# Shaping a minibinder for a putative pre-16S rRNA nuclease

How can a small protein cover exposed hydrophobic side chains while accommodating the charges and polar groups among them? That is the problem at this site on a putative pre-16S rRNA nuclease from Micrococcales, where strands, an acidic loop and neighboring helices form one surface. All structures here, and all gains, losses and neutral effects, are computational estimates rather than measurements.

Target sequence: MKKLGLDIGLARIGVALSVDTLAIPHSTVPNDAAAITAISSLYEEANAVCCYVGLPISLSGSKTASTQMAIDFASQLEACGLEVRLIDERLTSRQAAGNLRQAGKNSKQQKGIIDASAAAVILDFALSSEISGQLAGKTLEEVHD

Starting binder, 65 residues: HETKEEREERHRATFERIIRDHKEGVKLAREGSGDSETARAIINYIKNRTRERLADLLEQIKREQ

The two are predicted to dock like this:
């Protein structure tokens, strides 16, 4: 059973796909009006059972504009019928991947690989956190408060 | 309550899963990539992850002896 991992950025969305318990960088998608349709299509093509979305919360625990953007994107995916779980990026090495994104702005190819790799880090953490076939992370209802 | 033989089989099964995941991941990276440079980058990511997973398994075996 396959799962997607997503790194929601302002301009681009990093995508990872699972092979059993291994997360693999897959692709990037522009974060524009077509993004929801593109992700839904990947989810359907892979026969995915879950989409893990990273939540970029500040180290102090404060929600930021990036946090709300990720929640809004996840809500739109759920409205399209996808199973969505949210992964607190403070629990992953996502912050290191974010630093690499800044350093790699020199090349479009480097940015795509970094974004997809950041999504793979999120997905890898989620897969390692699954217990007895139960999905990891939090539901959208759980993060609203 | 796990026996020594059950523990050794669990470790063997974990090793086999790590290797199988590696081979499958590399295959998908080669089949799914539009260019050889992207495939090479994904395969390098997979190699690093496999190395880490094998190191974690070795540490677990040492700890459980």
């Amino acid at each position: 059973m396959k799962k997607l991992g997503l790194d929601i950025g302002l301009a681009r969305i990093g995508v990872a796909l699972s092979v059993d318990t291994l997360a693999i960088p897959h692709s990037t998608v522009p974060n524009d009006a077509a993004a929801i349709t593109a992700i839904s299509s990947l989810y359907e093509e892979a026969n995915a059972v879950c989409c893990y979305v990273g939540l970029p919360i500040s180290l102090s625990g404060s929600k930021t504009a990036s946090t709300q953007m990720a929640i809004d994107f996840a809500s739109q995916l759920e409205a399209c019928g996808l199973e969505v779980r949210l992964i607190d990026e403070r629990l992953t090495s996502r912050q290191a991947a974010g630093n690499l994104r800044q350093a790699g702005k020199n090349s479009k190819q480097q940015k795509g690989i970094i974004d997809a790799s950041a999504a793979a880090v999120i997905l890898d953490f989620a897969l390692s956190s699954e217990i007895s076939g139960q999905l990891a992370g939090k539901t959208l209802e759980e993060v609203h408060d | 309550h796990e026996t020594k033989e059950e523990r050794e089989e669990r470790h063997r099964a974990t090793f086999e899963r790590i290797i199988r995941d590696h081979k499958e991941g590399v295959k998908l990276a080669r089949e799914g990539s539009g260019d050889s440079e992207t495939a090479r980058a994904i395969i390098n990511y997979i190699k690093n992850r496999t190395r880490e997973r094998l190191a974690d398994l070795l540490e677990q075996i040492k700890r459980e002896q």

The binder's first helix places Asp21 and Glu24 against target residues Val19 to Leu22. Its second helix lays Ala41, Ile42, Tyr45 and Ile46 across the target's strand and helix surfaces, while Arg49 forms a salt bridge with target Asp124. Each design is made from, and compared with, the best so far, called the reference. Mutations always refer to the binder.

## D21E

What if Asp21, which hydrogen-bonds to target Thr21 and rests against Leu22 near the like-charged Asp20, becomes glutamate?

The mutation is predicted to impair binding severely, and no reliable pose emerges. The charge is unchanged, so the extra length may be hard to accommodate in this starting binder.

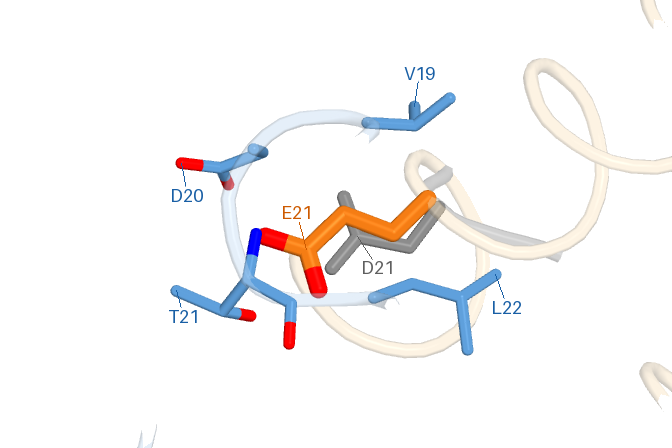
D21E overlaid on the reference pose near target Asp20, Thr21 and Leu22, with the old side chain gray, the new one orange and target residues blue. Throughout, dashed lines are the polar contacts of just the one model drawn; the text goes by what most predictions agree on, which may be fewer bonds.

## D21K+I42L

Can lysine replace Asp21 beside target Asp20, Thr21 and Leu22, while leucine replaces Ile42, which lies against target Pro25?

This is a far poorer predicted binder, with no dependable placement. Reversing the charge looks attractive beside an acid, but either mutation could have disturbed the fit.

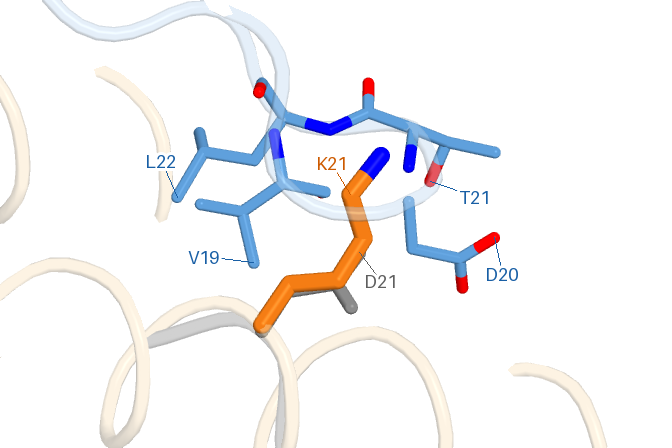
D21K overlaid on the reference pose beside target Asp20, Thr21 and Leu22.

## L28Q

Leu28, in the first helix, only grazes target Lys2 and Val19. How does glutamine fare there?

It is predicted to be very damaging, leaving the pose uncertain. Such light contacts do not explain the loss, though a nonpolar side chain here may support the binder's own packing.

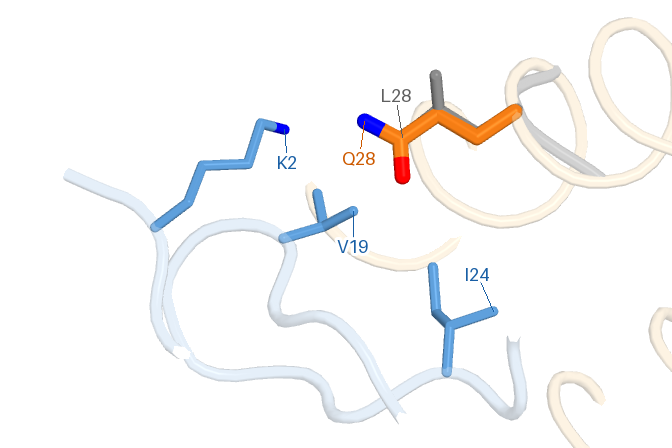
L28Q superimposed on the reference pose near target Lys2, Val19 and Ile24.

## R17N

What follows when Arg17, lightly touching target Asp20 and Thr21 from the first helix, becomes asparagine?

Predicted binding falls sharply, and the binder cannot be placed reliably. A long, positive side chain may help offset the acidity around this loop.

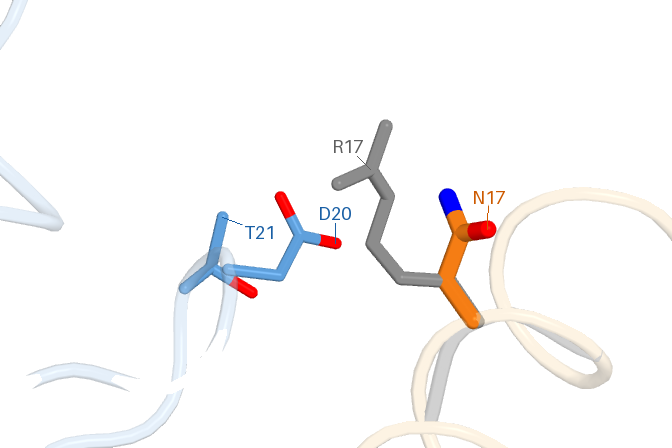
R17N overlaid on the reference pose beside target Asp20 and Thr21.

## G32L

Gly32, late in the first helix, has no consistent target contact. What does leucine do there?

It is predicted to improve binding greatly, and this design becomes the reference. Leu32 brushes target Leu17 and His26, while binder Glu24 loses its packing against target Val19. The new contacts seem too light to explain the gain, so replacing flexible glycine may also steady the helix.

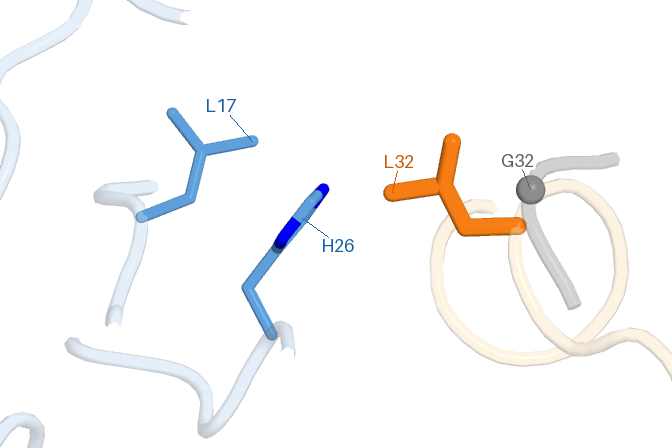
G32L with target Leu17 and His26.

## I46A+R53A

In the second helix, Ile46 sits against target Ile24 and Arg53 hydrogen-bonds to target Thr21. What if both become alanine?

The pair is predicted to be highly damaging, and no credible pose remains. Alanine probably cannot supply either interaction, although the separate costs are unknown.

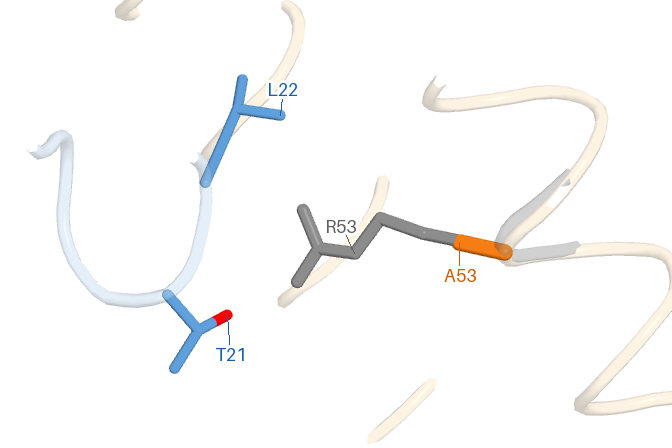
R53A superimposed on the reference pose near target Thr21 and Leu22.

## N48L+E52R

Also in the second helix, Asn48 has no regular partner and Glu52 skims target Gln95 and Asn99. How do leucine and arginine compare?

They make a poorer predicted binder. Leu48 meets target Ala103, but Arg52 finds no lasting contact. The added packing may not repay the loss of a polar group and the charge reversal.

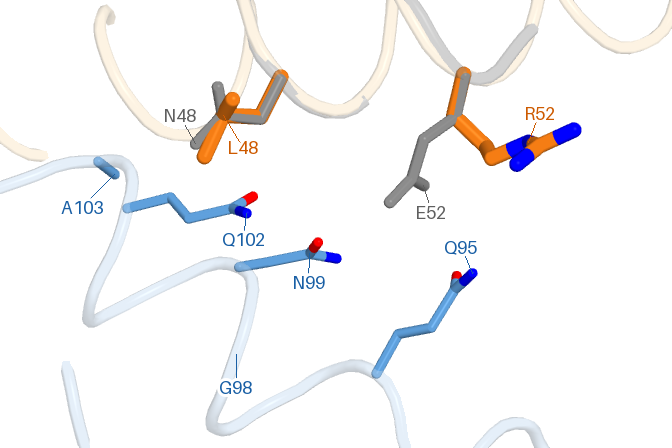
N48L+E52R with target Gln95, Asn99 and Ala103.

## G25A+L28I

Gly25 and Leu28 both lightly touch target Val19 and Ile24, with Leu28 also near target Lys2 and Leu17. What comes of alanine and isoleucine here?

The combination is predicted to be advantageous and joins G32L in the reference. Both new side chains settle against target Val19, as does binder Glu24 again, although Asp21 loses a hydrogen bond to the target Thr21 backbone. Closer nonpolar coverage of the valine plausibly explains the joint gain.

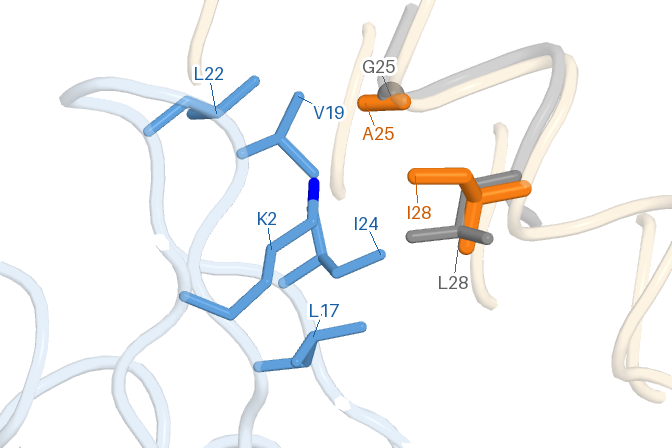
G25A+L28I with target Leu17, Val19 and Ile24.

## A41V

Ala41 rests on target Ile113 from the second helix. What happens when it grows to valine?

The mutation is predicted to impair binding. Val41 contacts target Gly104 and Gln110 instead, suggesting that the branched side chain does not fit where the methyl group did.

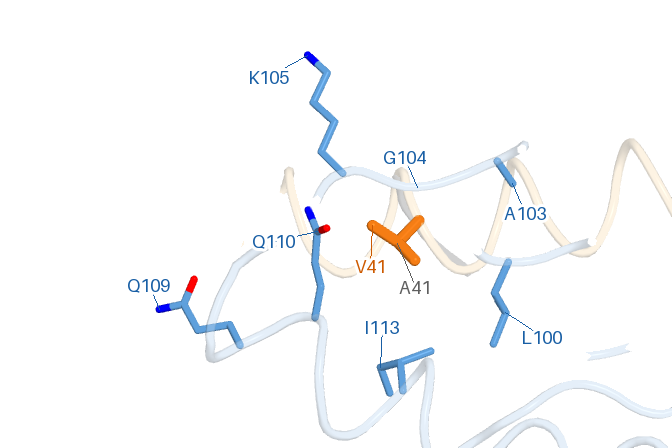
A41V with target Gly104, Gln110 and Ile113.

## H22M+I46W

What if His22, just reaching target Leu22 from the first helix, becomes methionine, and Ile46, against target Ile24, becomes tryptophan?

The result is a much poorer predicted binder without a trustworthy pose. Tryptophan may be too bulky for this strand surface, but the methionine could also contribute.

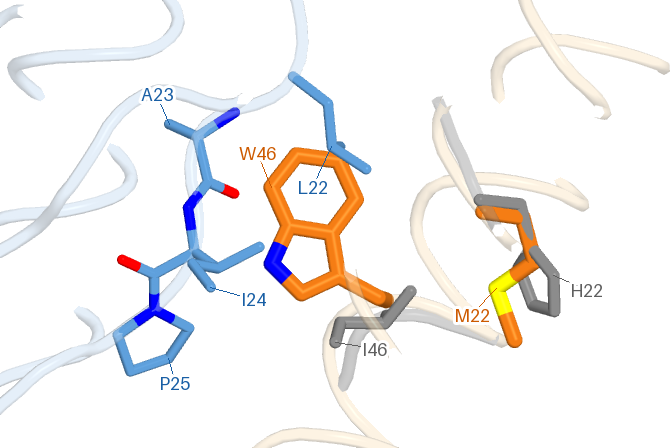
H22M+I46W overlaid on the reference pose near target Leu22, Ile24 and Pro25.

## E37L+Y45Q

Glu37 grazes target Gln109, while Tyr45 lies across target Pro25, Ser117 and Ala120. How do leucine and glutamine serve in these second-helix positions?

Together they are predicted to impair binding greatly, and the placement becomes unreliable. Losing the aromatic ring that spans strand and helix is a likely cause, though it is not tested alone.

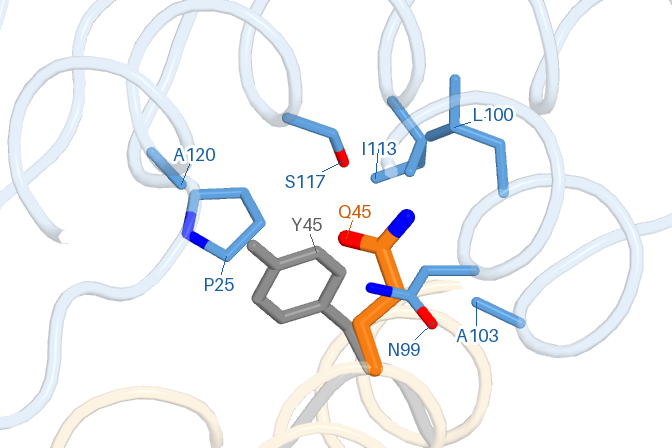
Y45Q superimposed on the reference pose near target Pro25, Ser117 and Ala120.

## I46F+N48V

What if phenylalanine replaces Ile46 against target Ile24, and valine replaces Asn48, which lacks a consistent partner?

This is predicted to be strongly damaging. Phe46 still meets target Ile24 and Val48 reaches target Asn99 and Leu100, but the binder shifts. Its Arg17 loses a salt bridge that the reference makes with target Asp20, and its Glu24 approaches that acid. The larger ring may force the shift, although valine's part is unresolved.

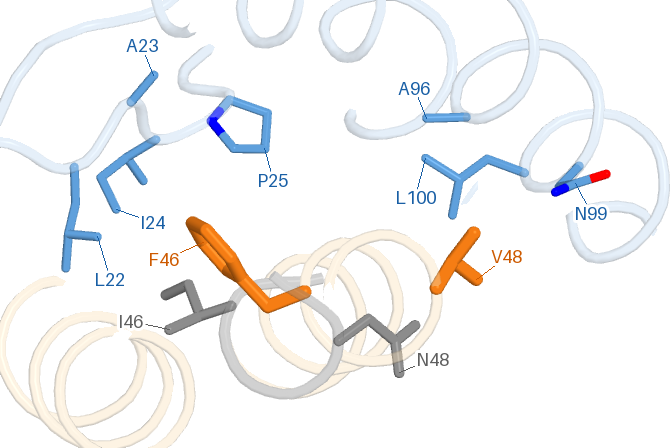
I46F+N48V with target Ile24, Asn99 and Leu100.

## D21P+E37D

Asp21 now lies against target Asp20 and Leu22 and hydrogen-bonds to Thr21, while Glu37 skims target Gln109. What do proline and aspartate change?

The pair is predicted to be tolerated, with essentially no net effect, and the reference stays. Pro21 nestles against target Val19, Asp20 and Leu22, and Asp37 remains peripheral. Binder Arg20 takes over the salt bridge to target Asp20 from Arg17, which now hydrogen-bonds to target Thr21. New packing and less repulsion may balance the loss of Asp21's hydrogen bond.

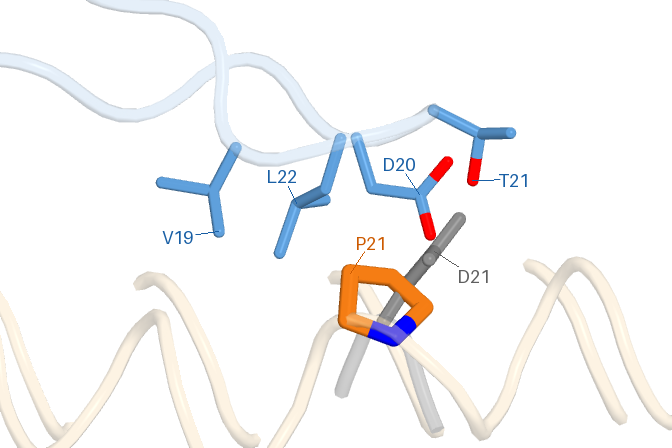
D21P with target Val19, Asp20, Thr21 and Leu22.

## R20E+T38V

In the reference, Arg20 of the first helix only brushes target Asp20, and Thr38 of the second brushes target Gln109. What if they become glutamate and valine?

The design is a far poorer predicted binder, with no settled pose. Another negative charge near the acidic loop may be responsible, as may the loss of threonine's hydroxyl.

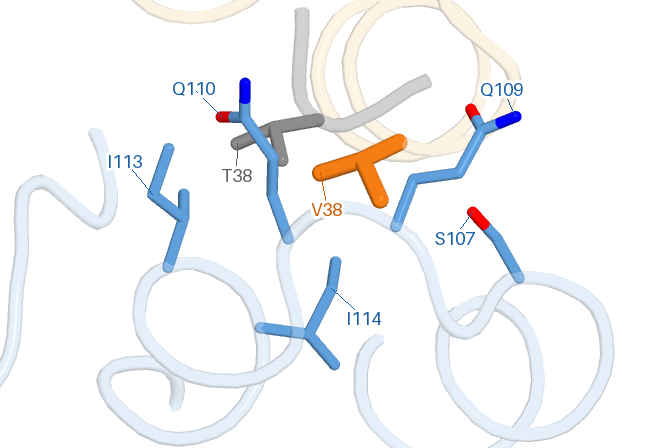
T38V with target Gln109, Gln110 and Ile113.

## D21E+S33Y

Asp21 contacts target Asp20, Thr21 and Leu22, whereas Ser33, late in the first helix, has no steady partner. How do glutamate and tyrosine fare together?

They are predicted to improve binding, and both enter the reference. Glu21, still near target Asp20, packs along the loop and hydrogen-bonds to Thr21, including its backbone. Tyr33 hydrogen-bonds to the backbone of target His26. Binder Arg17 trades its salt bridge for a hydrogen bond to target Thr21, Ala25 reaches target Ile24, and Glu52 bonds to target Asn99.

D21E alone is predicted to be very damaging in the starting binder, so either the intervening mutations may accommodate glutamate or Tyr33 may compensate for it.

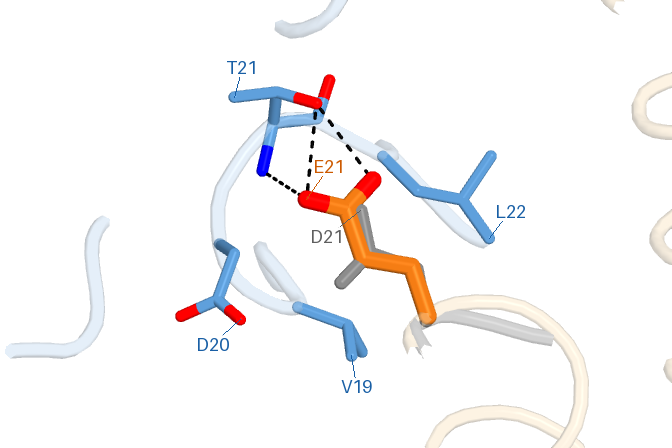
D21E with target Val19, Asp20, Thr21 and Leu22.

## I28V+R53H

Ile28 now lightly touches target Lys2, Leu17, Val19 and Ile24, while Arg53 hydrogen-bonds to target Thr21 and leans on Leu22. What if they shorten to valine and histidine?

Predicted binding is greatly impaired. Val28 meets target Val19, and His53 keeps target Leu22 but loses the hydrogen bond. Although Tyr33 gains a bond to the target Pro25 backbone, binder Ala25, Asn44 and Tyr45 lose packing. Histidine's shorter reach may contribute to this wider loosening.

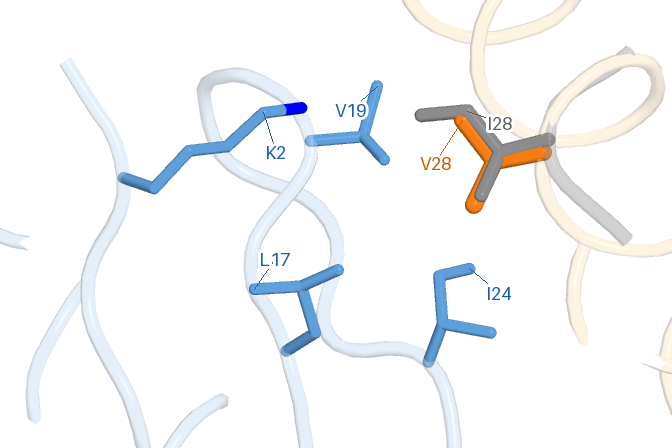
I28V with target Lys2, Leu17, Val19 and Ile24.

## E21A

Glu21 hydrogen-bonds to target Thr21 and presses against Leu22 and the like-charged Asp20. What does trimming it to alanine do?

It gives a poorer predicted binder. Ala21 only grazes the loop region, and binder Arg17 returns from target Thr21 to a salt bridge with Asp20. Glutamate's packing and hydrogen bonds apparently outweigh its repulsion in this setting.

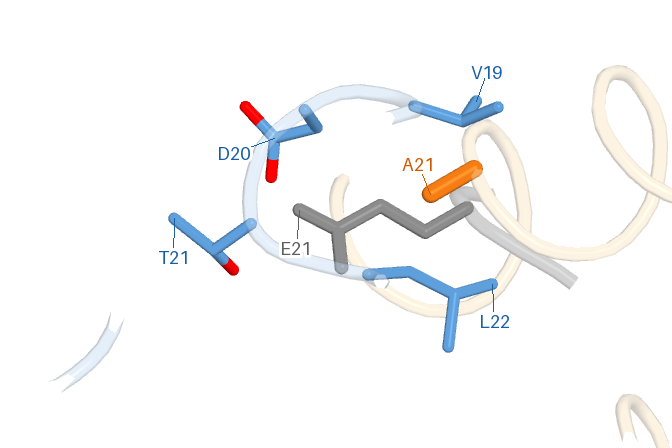
E21A with target Val19, Asp20, Thr21 and Leu22.

## R53P

What happens when proline replaces Arg53, the second helix's link to target Thr21 and Leu22?

The mutation is predicted to be severely damaging. Pro53 makes no lasting target contact, and binder Asn44, Tyr45 and Glu52 lose their contacts with target Ala103, Leu100 and Asn99, respectively. Besides removing arginine's interactions, proline probably distorts the helix.

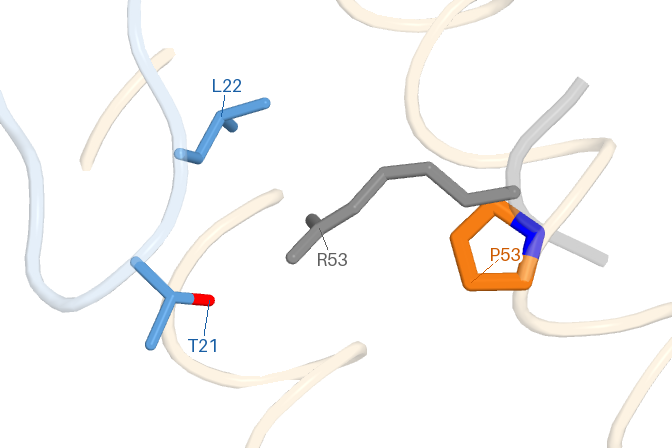
R53P with target Thr21 and Leu22.

## D21E+G25A+L28I+G32L+S33Y

The best design overall carries these mutations and is a far better predicted binder than the start, with a confidently modelled interface.

Its sequence: HETKEEREERHRATFERIIREHKEAVKIARELYGDSETARAIINYIKNRTRERLADLLEQIKREQ

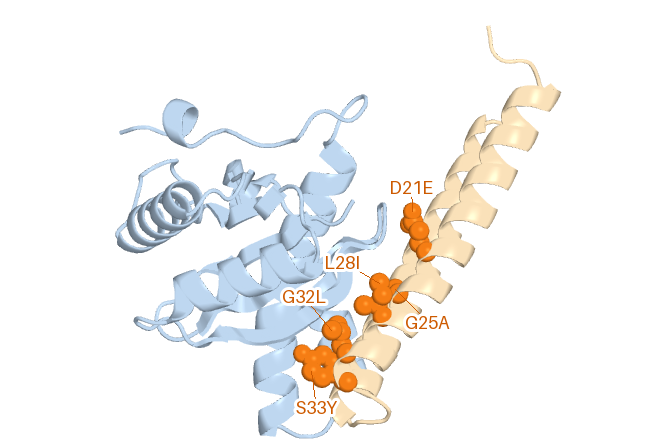
The whole complex, with the target pale blue, the binder pale orange and the side chains that differ from the start as orange spheres.

## What does this target want from a binder?

Along the first helix, the predictions favor nonpolar coverage of the target's strands: small Ala25 against target Val19 and Ile24, an aliphatic residue at position 28, and Leu32 against target His26, whose backbone also bonds to binder Tyr33. At the loop, they favor side chains that reach target Thr21, as binder Arg17, Glu21 and Arg53 do, although the choice at position 21 depends on its surroundings.

On the second helix, the favored design keeps aromatic Tyr45 between target Pro25 and the target helices, Ile42 on target Ile113, Ile46 on target Ile24, and Arg49 paired with target Asp124. Polar Asn48 and Glu52 hydrogen-bond to target Asn99.

The predictions disfavor asparagine at binder position 17, glutamine at 28, valine at 41 and proline at 53. Less certainly, because the evidence comes from paired mutations, they also argue against alanine or aromatic rings at 46, removing the ring at 45, and adding an acid at 20.